# A Minibinder for a Bacterial AAA Family ATPase

The target is an AAA family ATPase from Bacteria.

Target sequence: MQHYFILTGAMGSGKSTLCTELEKLHIPVIHEPARQILAEQRSFGGRGVPEIDPQHFTDLMLSRAIYHYREHAQVTHPILFDRGIADMIGYADLFGLDLQVYQQAAERYPYHATVFVTPDWPEIYTTDDERKMTYLQAKAFGDKLREIYIELGYSLYELPKTSASHRAQFIISFLQKQ

Starting binder: DERERIRERRQELYRQFVDQNGLDPDRQLTAEEREAYYQFLDDVAKENNDPPAYSLLQFLQFLDDYDD

Here is the predicted structure of the unmutated complex.
């Protein structure tokens, strides 16, 4: 889908703030499904949460992501997806699940070939020992996502280590050249 | 195989926490119980140098405290 653009990257890498800036600049953003699914399952005591049934949680996320992908199919202007269907491969890997269904789904629902990636930015994670550990684990997840998107044939566009507003301008400049 | 070993270790950790605290394994944890579970994972991760516990803890904390 040539008007669907992925934004991906490590957890805690400034994606949410960047998405807020893009929305202020009138770029439609489809928000990532994990928090929505988690909030729903926690609200009614569902078992589809990572600590109980990570397979179920991941499948709920995949189903929600596919719904959003199909819901916007008739749109002709750029839409930014805060994580793509291929990010579910990353979650499945993190949870130790079989990857095959998520790999097949990612191939069936392609996005624009350019993927925006939030940079590795250690200063965001602070300097205490717990936050240094958090940074290394977040970086590992981001590195896995980069590998996943490269293996699927996408081109990575690494965003600069600048303000969320400046990073949003880089994305808009890219979209205007399309 | 490696992915299966990680999944099995994490399920074992969750089971240990539930059993140690006399909790129902089929019920979702309350907010307070989840905080205690995160502390349990942190203790295991640091004391035993347990990579499956480290990565799970980070992911769960990120989902609960997401402020990118």
């Amino acid at each position: 889908m040539q008007h669907y653009f992925i934004l991906t990257g490590a957890m805690g890498s400034g994606k949410s703030t960047l998405c807020t800036e893009l929305e202020k600049l009138h770029i439609p953003v489809i928000h990532e499904p994990a928090r929505q699914i988690l909030a729903e399952q926690r609200s009614f005591g569902g078992r589809g949460v990572p600590e109980i049934d990570p397979q179920h949680f991941t499948d709920l996320m995949l189903s929600r992501a596919i719904y959003h992908y199909r819901e916007h199919a008739q749109v002709t202007h750029p839409i930014l997806f805060d994580r793509g269907i291929a990010d579910m491969i990353g979650y499945a890997d993190l949870f130790g699940l079989d990857l095959q269904v998520y790999q097949q789904a990612a191939e069936r629902y392609p996005y624009h070939a350019t993927v925006f990636v939030t940079p590795d930015w250690p200063e965001i994670y602070t300097t205490d020992d717990e936050r240094k550990m958090t940074y290394l684990q977040a970086k590992a997840f981001g590195d896995k996502l980069r590998e996943i998107y490269i293996e699927l044939g996408y081109s990575l566009y690494e965003l600069p280590k600048t303000s969320a507003s400046h990073r949003a301008q880089f994305i808009i400049s890219f979209l205007q050249k399309q | 195989d490696e992915r299966e070993r990680i999944r099995e270790r994490r399920q074992e950790l969750y089971r240990q926490f539930v059993d140690q605290n006399g909790l129902d394994p089929d019920r979702q944890l309350t907010a307070e119980e989840r905080e205690a579970y995160y502390q349990f994972l942190d203790d295991v991760a640091k004391e035993n140098n347990d990579p499956p516990a480290y990565s799970l803890l980070q992911f769960l904390q990120f989902l609960d405290d997401y402020d990118d």

The structures and binding effects described here are all computational inferences, not observations.

1. The first mutant combines p.Asp26Arg, p.Ser55Asn and p.Asp68Glu. In the starting binder, loop residue Asp26 forms a salt bridge with the target's Arg47, Ser55 on the third helix sits at the edge of contact, and Asp68 near the chain end packs on the target's Gly12 and Gly14 and bonds to the backbone of its Ser13. The set is predicted to be helpful, and all three mutations are carried forward. Arg26 now reaches the target's Arg47 through its own backbone, while Glu68 has no steady contact. The listed contacts do not explain the gain.

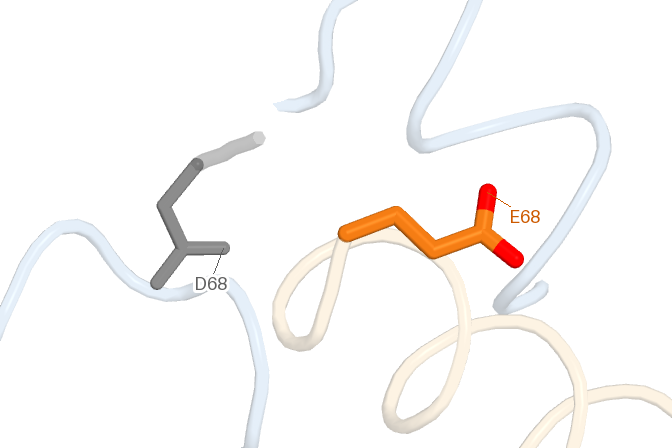
Close-up of p.Asp68Glu, with the old side chain gray, the new one orange and the target's residues blue, though none is close enough to be drawn; the old binder is laid onto the new pose. In every panel, a dashed line is a polar contact in that particular model; some don't hold up in repeat predictions, and the text doesn't count them.

2. The next mutant carries p.Gln28His, p.Gln58Phe and p.Leu63Phe. Loop residue Gln28 hydrogen-bonds to the target's Arg42 and to the backbone of its Gln41 and Gly46; on the third helix, Gln58 packs on the target's Met133, Thr134 and Gln137, and Leu63 on its Leu38. The calculation strongly disfavors the combination, so the best design so far stands. His28 keeps only the Gly46 bond, whereas Phe63 gains several hydrophobic neighbors. Poorer hydrogen bonding at 28 may contribute.

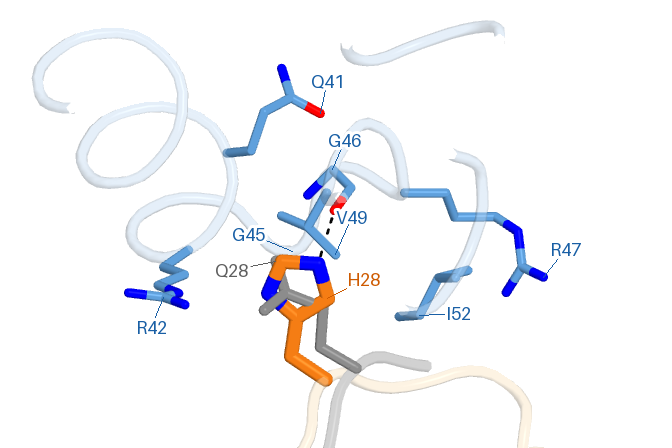
Close-up of p.Gln28His with the target's Gln41, Arg42, Gly45, Gly46, Arg47, Val49 and Ile52.

3. Here p.Arg26His, p.Gln28Gly and p.Asp65Pro are tried together. Arg26 holds the target's Arg47 by a backbone hydrogen bond, Gln28 has the polar contacts just described, and Asp65, late in the third helix, touches nothing steadily. The mutant is predicted to be harmful and is dropped. His26 only grazes Arg47, and Gly28 keeps a single backbone-to-backbone bond, to the target's Gly45. Glycine has no side chain to replace glutamine's contacts, a likely part of the loss.

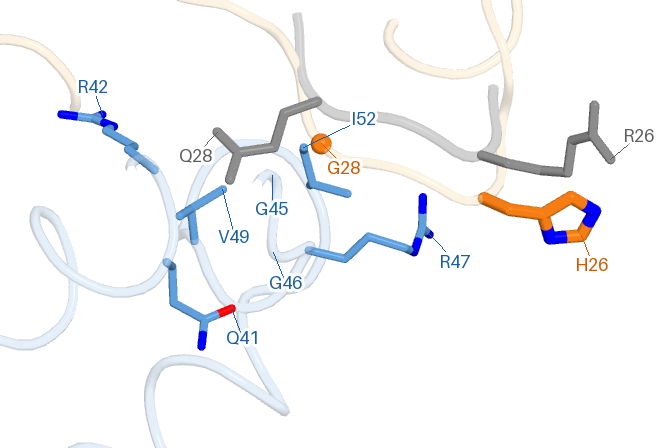
Close-up of p.Gln28Gly and p.Arg26His with the target's Gln41, Arg42, Gly45, Gly46, Arg47, Val49 and Ile52.

4. This mutant joins p.Arg3Lys, p.Arg7Leu and p.Gln28Phe. On the first helix, Arg3 forms a salt bridge with the target's Asp93, and Arg7 hydrogen-bonds to the backbone of its Gly96; Gln28 is as before. The calculation disfavors the set by a wide margin, and the best design so far is kept. The model cannot place this binder reliably, so no new contacts can be read. One plausible factor is that neither leucine nor phenylalanine can make the side-chain hydrogen bonds it replaces.

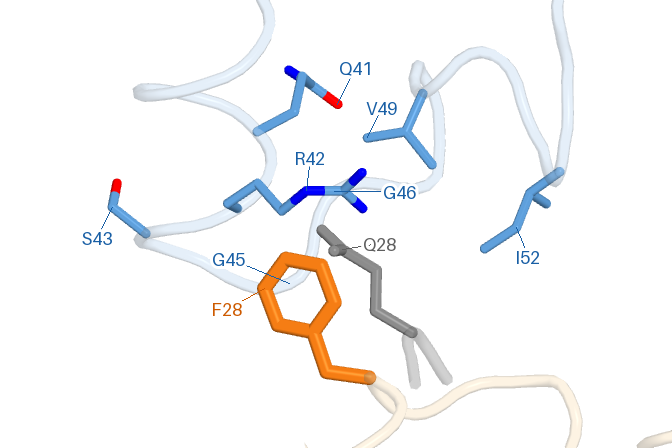
Close-up of p.Gln28Phe, laid onto the earlier design's pose, with the target's Gln41, Arg42, Ser43, Gly45, Gly46, Val49 and Ile52.

5. Now p.Arg7Leu is paired with p.Ala53Lys and p.Phe62Ser. Arg7 still bonds to the backbone of the target's Gly96, Ala53 merely brushes its Gln137, and Phe62, on the third helix, packs on its Met11 and Gly12. As a group these are predicted to be harmful and are not retained. Leu7 makes only glancing contacts and Lys53 none that last, while Ser62 keeps Met11 and gains a backbone bond to the target's Arg35. The smaller, polar serine probably fills the space beside Met11 less well.

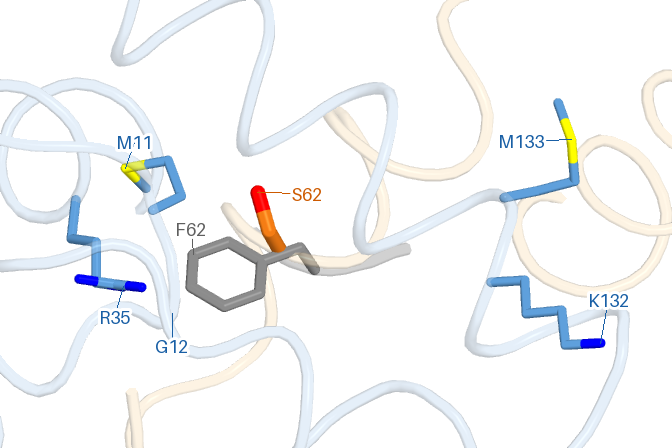
Close-up of p.Phe62Ser with the target's Met11, Gly12, Arg35, Lys132 and Met133.

6. The mutations are p.Gln11Trp, p.Tyr14Asp and p.Leu56Ile. On the first helix, Gln11 has no steady partner, and Tyr14 packs on the target's Glu51 and Ile52; Leu56, on the third, packs on its Leu94 and Phe95. The mutant is disfavored by the calculation, and heavily, so nothing is carried forward. Without a dependable pose, its contacts stay unknown. Asp14 would put a negative charge where tyrosine had met the target's negative Glu51, a possible source of trouble.

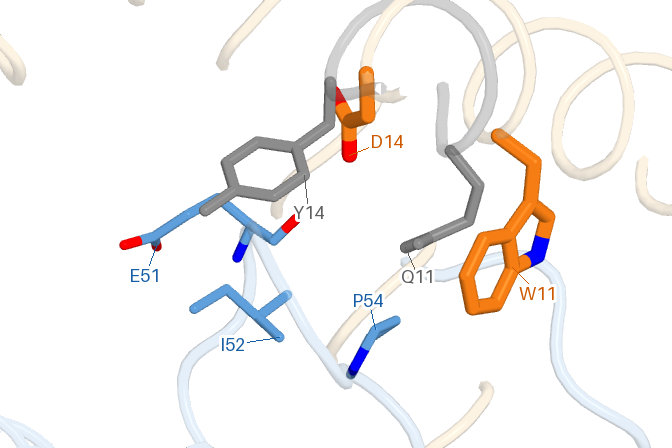
Close-up of p.Gln11Trp and p.Tyr14Asp, laid onto the earlier design's pose, with the target's Glu51, Ile52 and Pro54.

7. Three residues change in p.Arg3Leu, p.Arg27Ala and p.Gln28Ile. Arg3 pairs with the target's Asp93, loop residue Arg27 lies at the fringe of its Arg47 and Ile52, and Gln28 hydrogen-bonds as described. The combination is predicted to be very harmful, leaving the best design so far unchanged. Again no reliable placement emerges. Leucine cannot form arginine's salt bridge, which may be one cause among several.

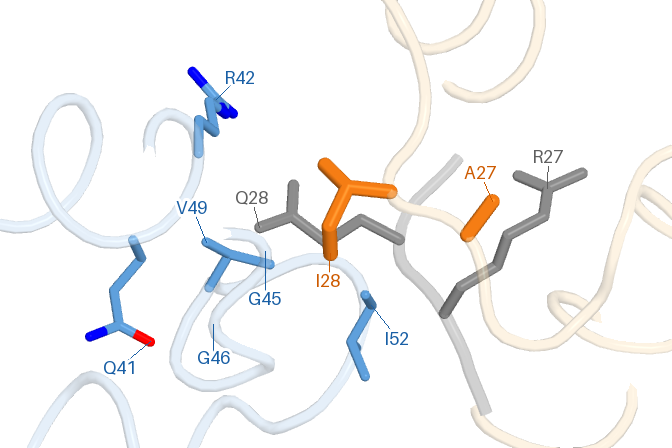
Close-up of p.Gln28Ile and p.Arg27Ala with the target's Gln41, Arg42, Gly45, Gly46, Val49 and Ile52.

8. This mutant contains p.Tyr54Gln, p.Gln58Phe and p.Glu68Asp. Tyr54 and Glu68 make no steady contact, while Gln58 packs on the target's Met133, Thr134 and Gln137. The set is favored by the calculation, and its three mutations join the best design so far. Phe58 packs on the target's Met11, Gln137 and Ala138, and Asp68 forms salt bridges with its Lys15 and Arg83, despite lying near its like-charged Asp82. Those opposite-charge pairs may help, though the share of each mutation is unresolved.

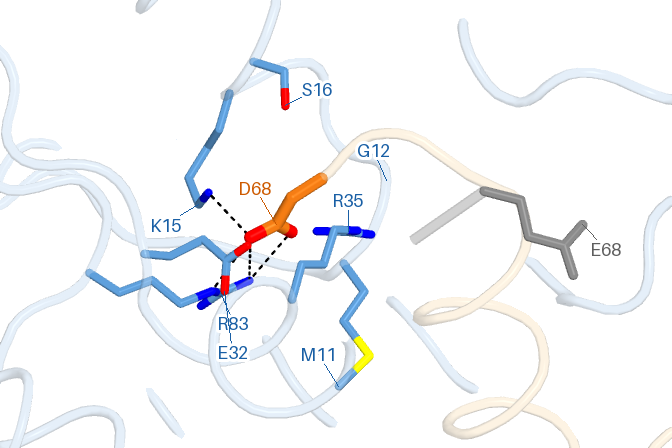
Close-up of p.Glu68Asp, the old binder laid onto the new pose, with the target's Met11, Gly12, Lys15, Ser16, Glu32, Arg35 and Arg83.

9. Next come p.Arg3Lys, p.Phe58Tyr and p.Phe62Arg. Arg3 pairs with the target's Asp93, Phe58 packs on its Met11, Gln137 and Ala138, and Phe62 packs on its Met11 and Arg35. Together they are predicted to be harmful, and all are discarded. Lys3 keeps the salt bridge but packs less widely; Tyr58 gains a side-chain bond to the backbone of Met11; Arg62 touches only Met11. Losing an aromatic ring at 62 for a charged chain may be costly.

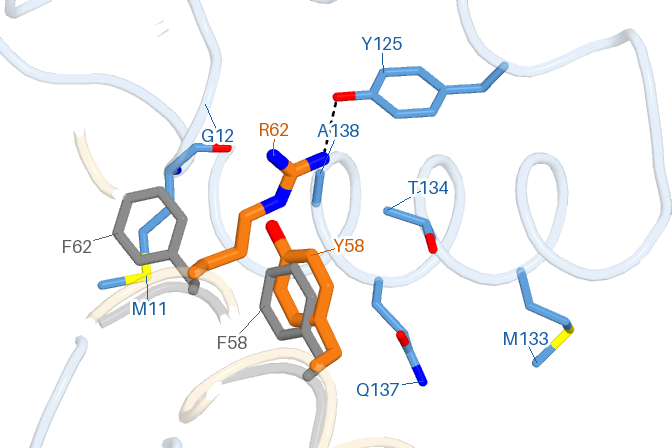
Close-up of p.Phe58Tyr and p.Phe62Arg with the target's Met11, Gly12, Tyr125, Met133, Thr134, Gln137 and Ala138.

10. The trio is p.Arg3Lys, p.Arg7Gln and p.Asn55Arg. The first two arginines hold the target's Asp93 and the backbone of its Gly96, and Asn55 hydrogen-bonds to its Gln137. The calculation disfavors this mutant, and the best design so far remains. Lys3 now packs on Gly96 without the salt bridge, Gln7 makes only marginal contacts, and Arg55 moves to the target's Leu94. The loss of polar pairing across the first helix is a reasonable suspect.

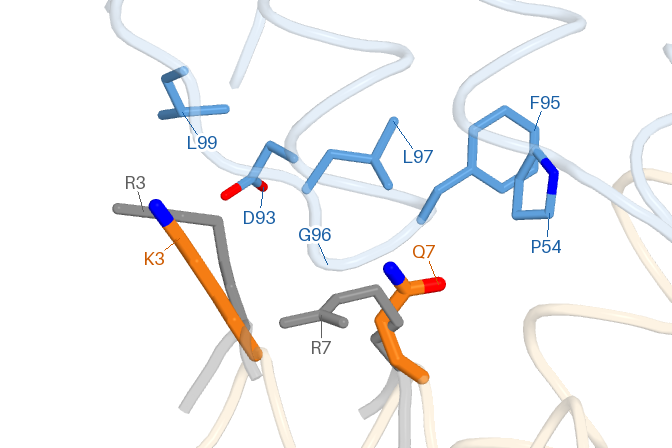
Close-up of p.Arg3Lys and p.Arg7Gln with the target's Pro54, Asp93, Phe95, Gly96, Leu97 and Leu99.

11. In this mutant, p.Arg3Met, p.Gln61Arg and p.Phe62Val appear together. Arg3 makes its salt bridge with the target's Asp93, Gln61 has no steady partner, and Phe62 packs on the target's Met11 and Arg35. The outcome is predicted to be harmful, and none is kept. Met3 packs only on the target's Gly96, Arg61 finds nothing, and Val62 retains Met11 alone. Uncharged methionine cannot pair with Asp93, which may explain part of the decline.

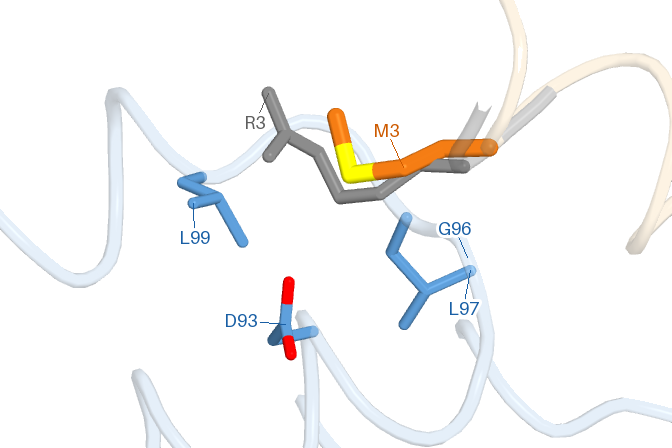
Close-up of p.Arg3Met with the target's Asp93, Gly96, Leu97 and Leu99.

12. The changes are p.Arg27Lys, p.Glu35Asp and p.Asp64Ile. Arg27 grazes the target's Arg47 and Ile52, Glu35 on the second helix touches nothing steadily, and Asp64 on the third forms a salt bridge with the target's Arg42. This mutant is strongly disfavored by the calculation and goes no further. Lys27 and Asp35 change little locally, but Ile64 packs on the target's Leu38 instead of pairing with Arg42. Losing that opposite charge is the likeliest visible reason.

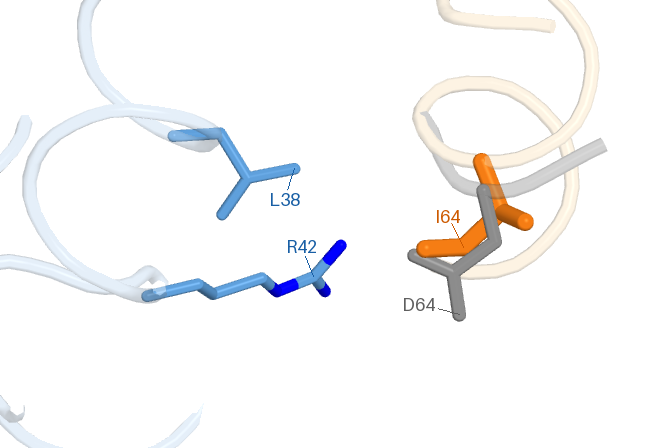
Close-up of p.Asp64Ile with the target's Leu38 and Arg42.

13. Here the mutations are p.Arg3Ser, p.Phe59Val and p.Asp67Val. Arg3 pairs with the target's Asp93; Phe59 on the third helix packs on its Met11, Pro50, Tyr91, Leu94 and Phe95; Asp67 sits at the margin. The set is predicted to be harmful and is abandoned. Ser3 keeps only Gly96, Val59 only Leu94 and Phe95, and Val67 nothing steady. Two shorter side chains mean less contact, a probable contributor.

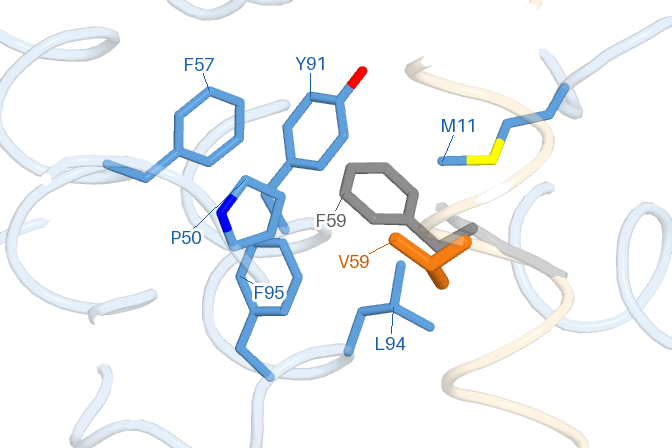
Close-up of p.Phe59Val with the target's Met11, Pro50, Phe57, Tyr91, Leu94 and Phe95.

14. This mutant has p.Arg34Thr, p.Phe58Met and p.Leu63Phe. On the second helix, Arg34 packs on the target's Arg42 despite their like charges; Phe58 packs on its Met11, Gln137 and Ala138, and Leu63 on its Leu38 and Phe57. The combination is disfavored by a large margin, so the best design so far survives intact. The pose is unreliable, and the contacts offer no explanation.

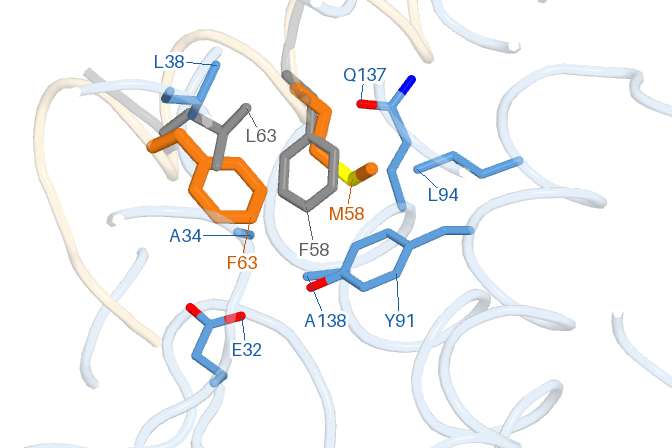
Close-up of p.Leu63Phe and p.Phe58Met with the target's Glu32, Ala34, Leu38, Tyr91, Leu94, Gln137 and Ala138.

15. Now p.Arg3Gln, p.Asp67Gln and p.Asp68His are introduced. Arg3 pairs with the target's Asp93, Asp67 is marginal, and Asp68 forms salt bridges with its Lys15 and Arg83. The mutant is predicted to be severely harmful and is rejected. Gln3 still packs on the target's Gly96 and Leu99, but Gln67 and His68 hold nothing steadily. Losing charge pairs at both ends of the binder plausibly weakens the modelled interface.

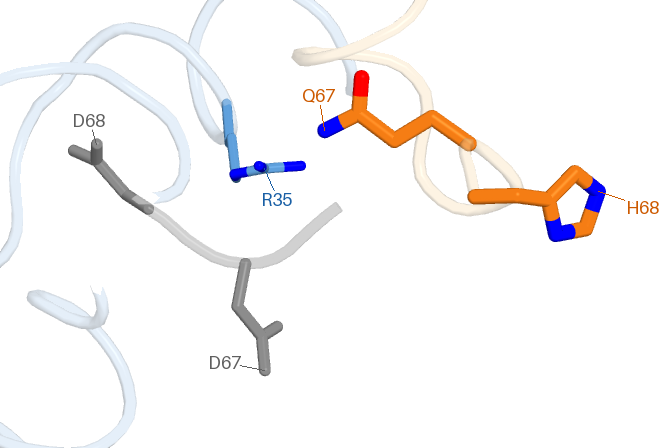
Close-up of p.Asp68His and p.Asp67Gln, the old binder laid onto the new pose, with the target's Arg35.

16. The mutations are p.Arg10Gln, p.Arg34Lys and p.Phe62Val. On the first helix, Arg10 bonds to the backbone of the target's Leu94; Arg34 lies against its Arg42; Phe62 packs on its Met11 and Arg35. The trio is predicted to be harmless, about level with the best design so far, and is not carried forward. Gln10 preserves the Leu94 bond, Lys34 stays near Arg42, and Val62 packs on Met11 and Met133. Similar polarity at 10 and the same charge at 34 fit this neutral result.

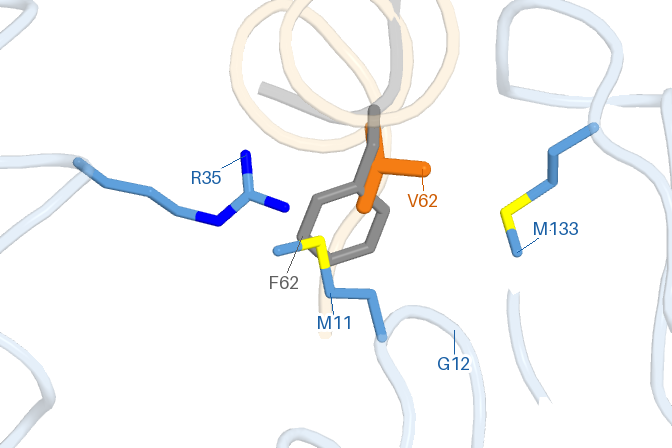
Close-up of p.Phe62Val with the target's Met11, Gly12, Arg35 and Met133.

17. This mutant brings p.Arg26Asp, p.Phe59Leu and p.Leu63Phe. Arg26 reaches the target's Arg47 by a backbone bond, Phe59 packs on its Met11, Pro50, Tyr91, Leu94 and Phe95, and Leu63 on its Leu38 and Phe57. The calculation favors the set, which becomes the best design so far. Asp26 adds a salt bridge with Arg47, Leu59 keeps Leu94 and Phe95, and Phe63 packs on the target's Ala34, Pro50, Phe57, Met61, Tyr91 and Phe95. Smaller Leu59 may leave room for the larger Phe63.

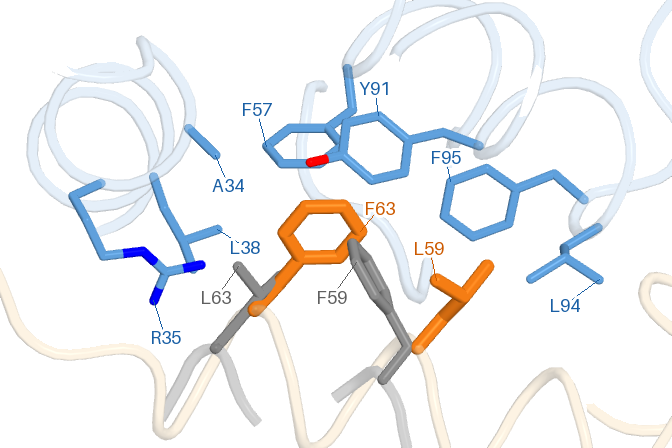
Close-up of p.Leu63Phe and p.Phe59Leu with the target's Ala34, Arg35, Leu38, Phe57, Tyr91, Leu94 and Phe95.

The overall best is this seventeenth mutant, predicted to be far better than the starting binder. Positions 26 and 68 have returned to aspartate, so the net changes are p.Tyr54Gln, p.Ser55Asn, p.Gln58Phe, p.Phe59Leu and p.Leu63Phe.

Final design: DERERIRERRQELYRQFVDQNGLDPDRQLTAEEREAYYQFLDDVAKENNDPPAQNLLFLLQFFDDYDD

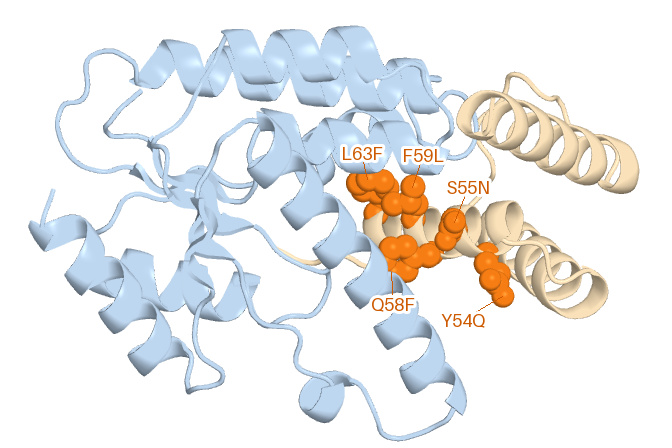
The whole final complex, with the target pale blue, the binder pale orange and the side chains that differ from the start shown as orange spheres.

**What this target wants from a binder**

The predictions favor a polar first helix. Arg3 suits the target's Asp93, and every mutant replacing it, even with lysine, fares worse, though always alongside other mutations. Arg7 is also best kept, with more doubt: its bond to Gly96 disappears in the neutral mutant. Arg10 tolerates glutamine there. At 14, an aromatic side chain is the safer choice beside Glu51 and Ile52.

In the loop, position 28 wants glutamine, whose side chain can hydrogen-bond with the target's Gln41, Arg42 and Gly46. Histidine, glycine, phenylalanine and isoleucine all appear in losing mutants, never alone. Aspartate at 26 can pair with Arg47, but arginine also occurs in an improved design.

The third helix needs hydrophobic side chains at 58, 59 and 63, facing the target's Met11, Leu94, Phe95 and the pocket around Phe57 and Tyr91. Size must be balanced: Phe63 succeeds beside Leu59 but sits in two failed mutants beside Phe59. Position 62 can accept valine; serine and arginine there appear only in losing sets. Asp64 should stay acidic to pair with Arg42. At 68, acidic residues appear in the improved designs and histidine in a strongly disfavored one, but nearby Asp82 makes the value of a negative charge uncertain.

What to avoid, then, is stripping charge from 3 or 64, placing greasy residues at 28, or enlarging 63 without considering 59.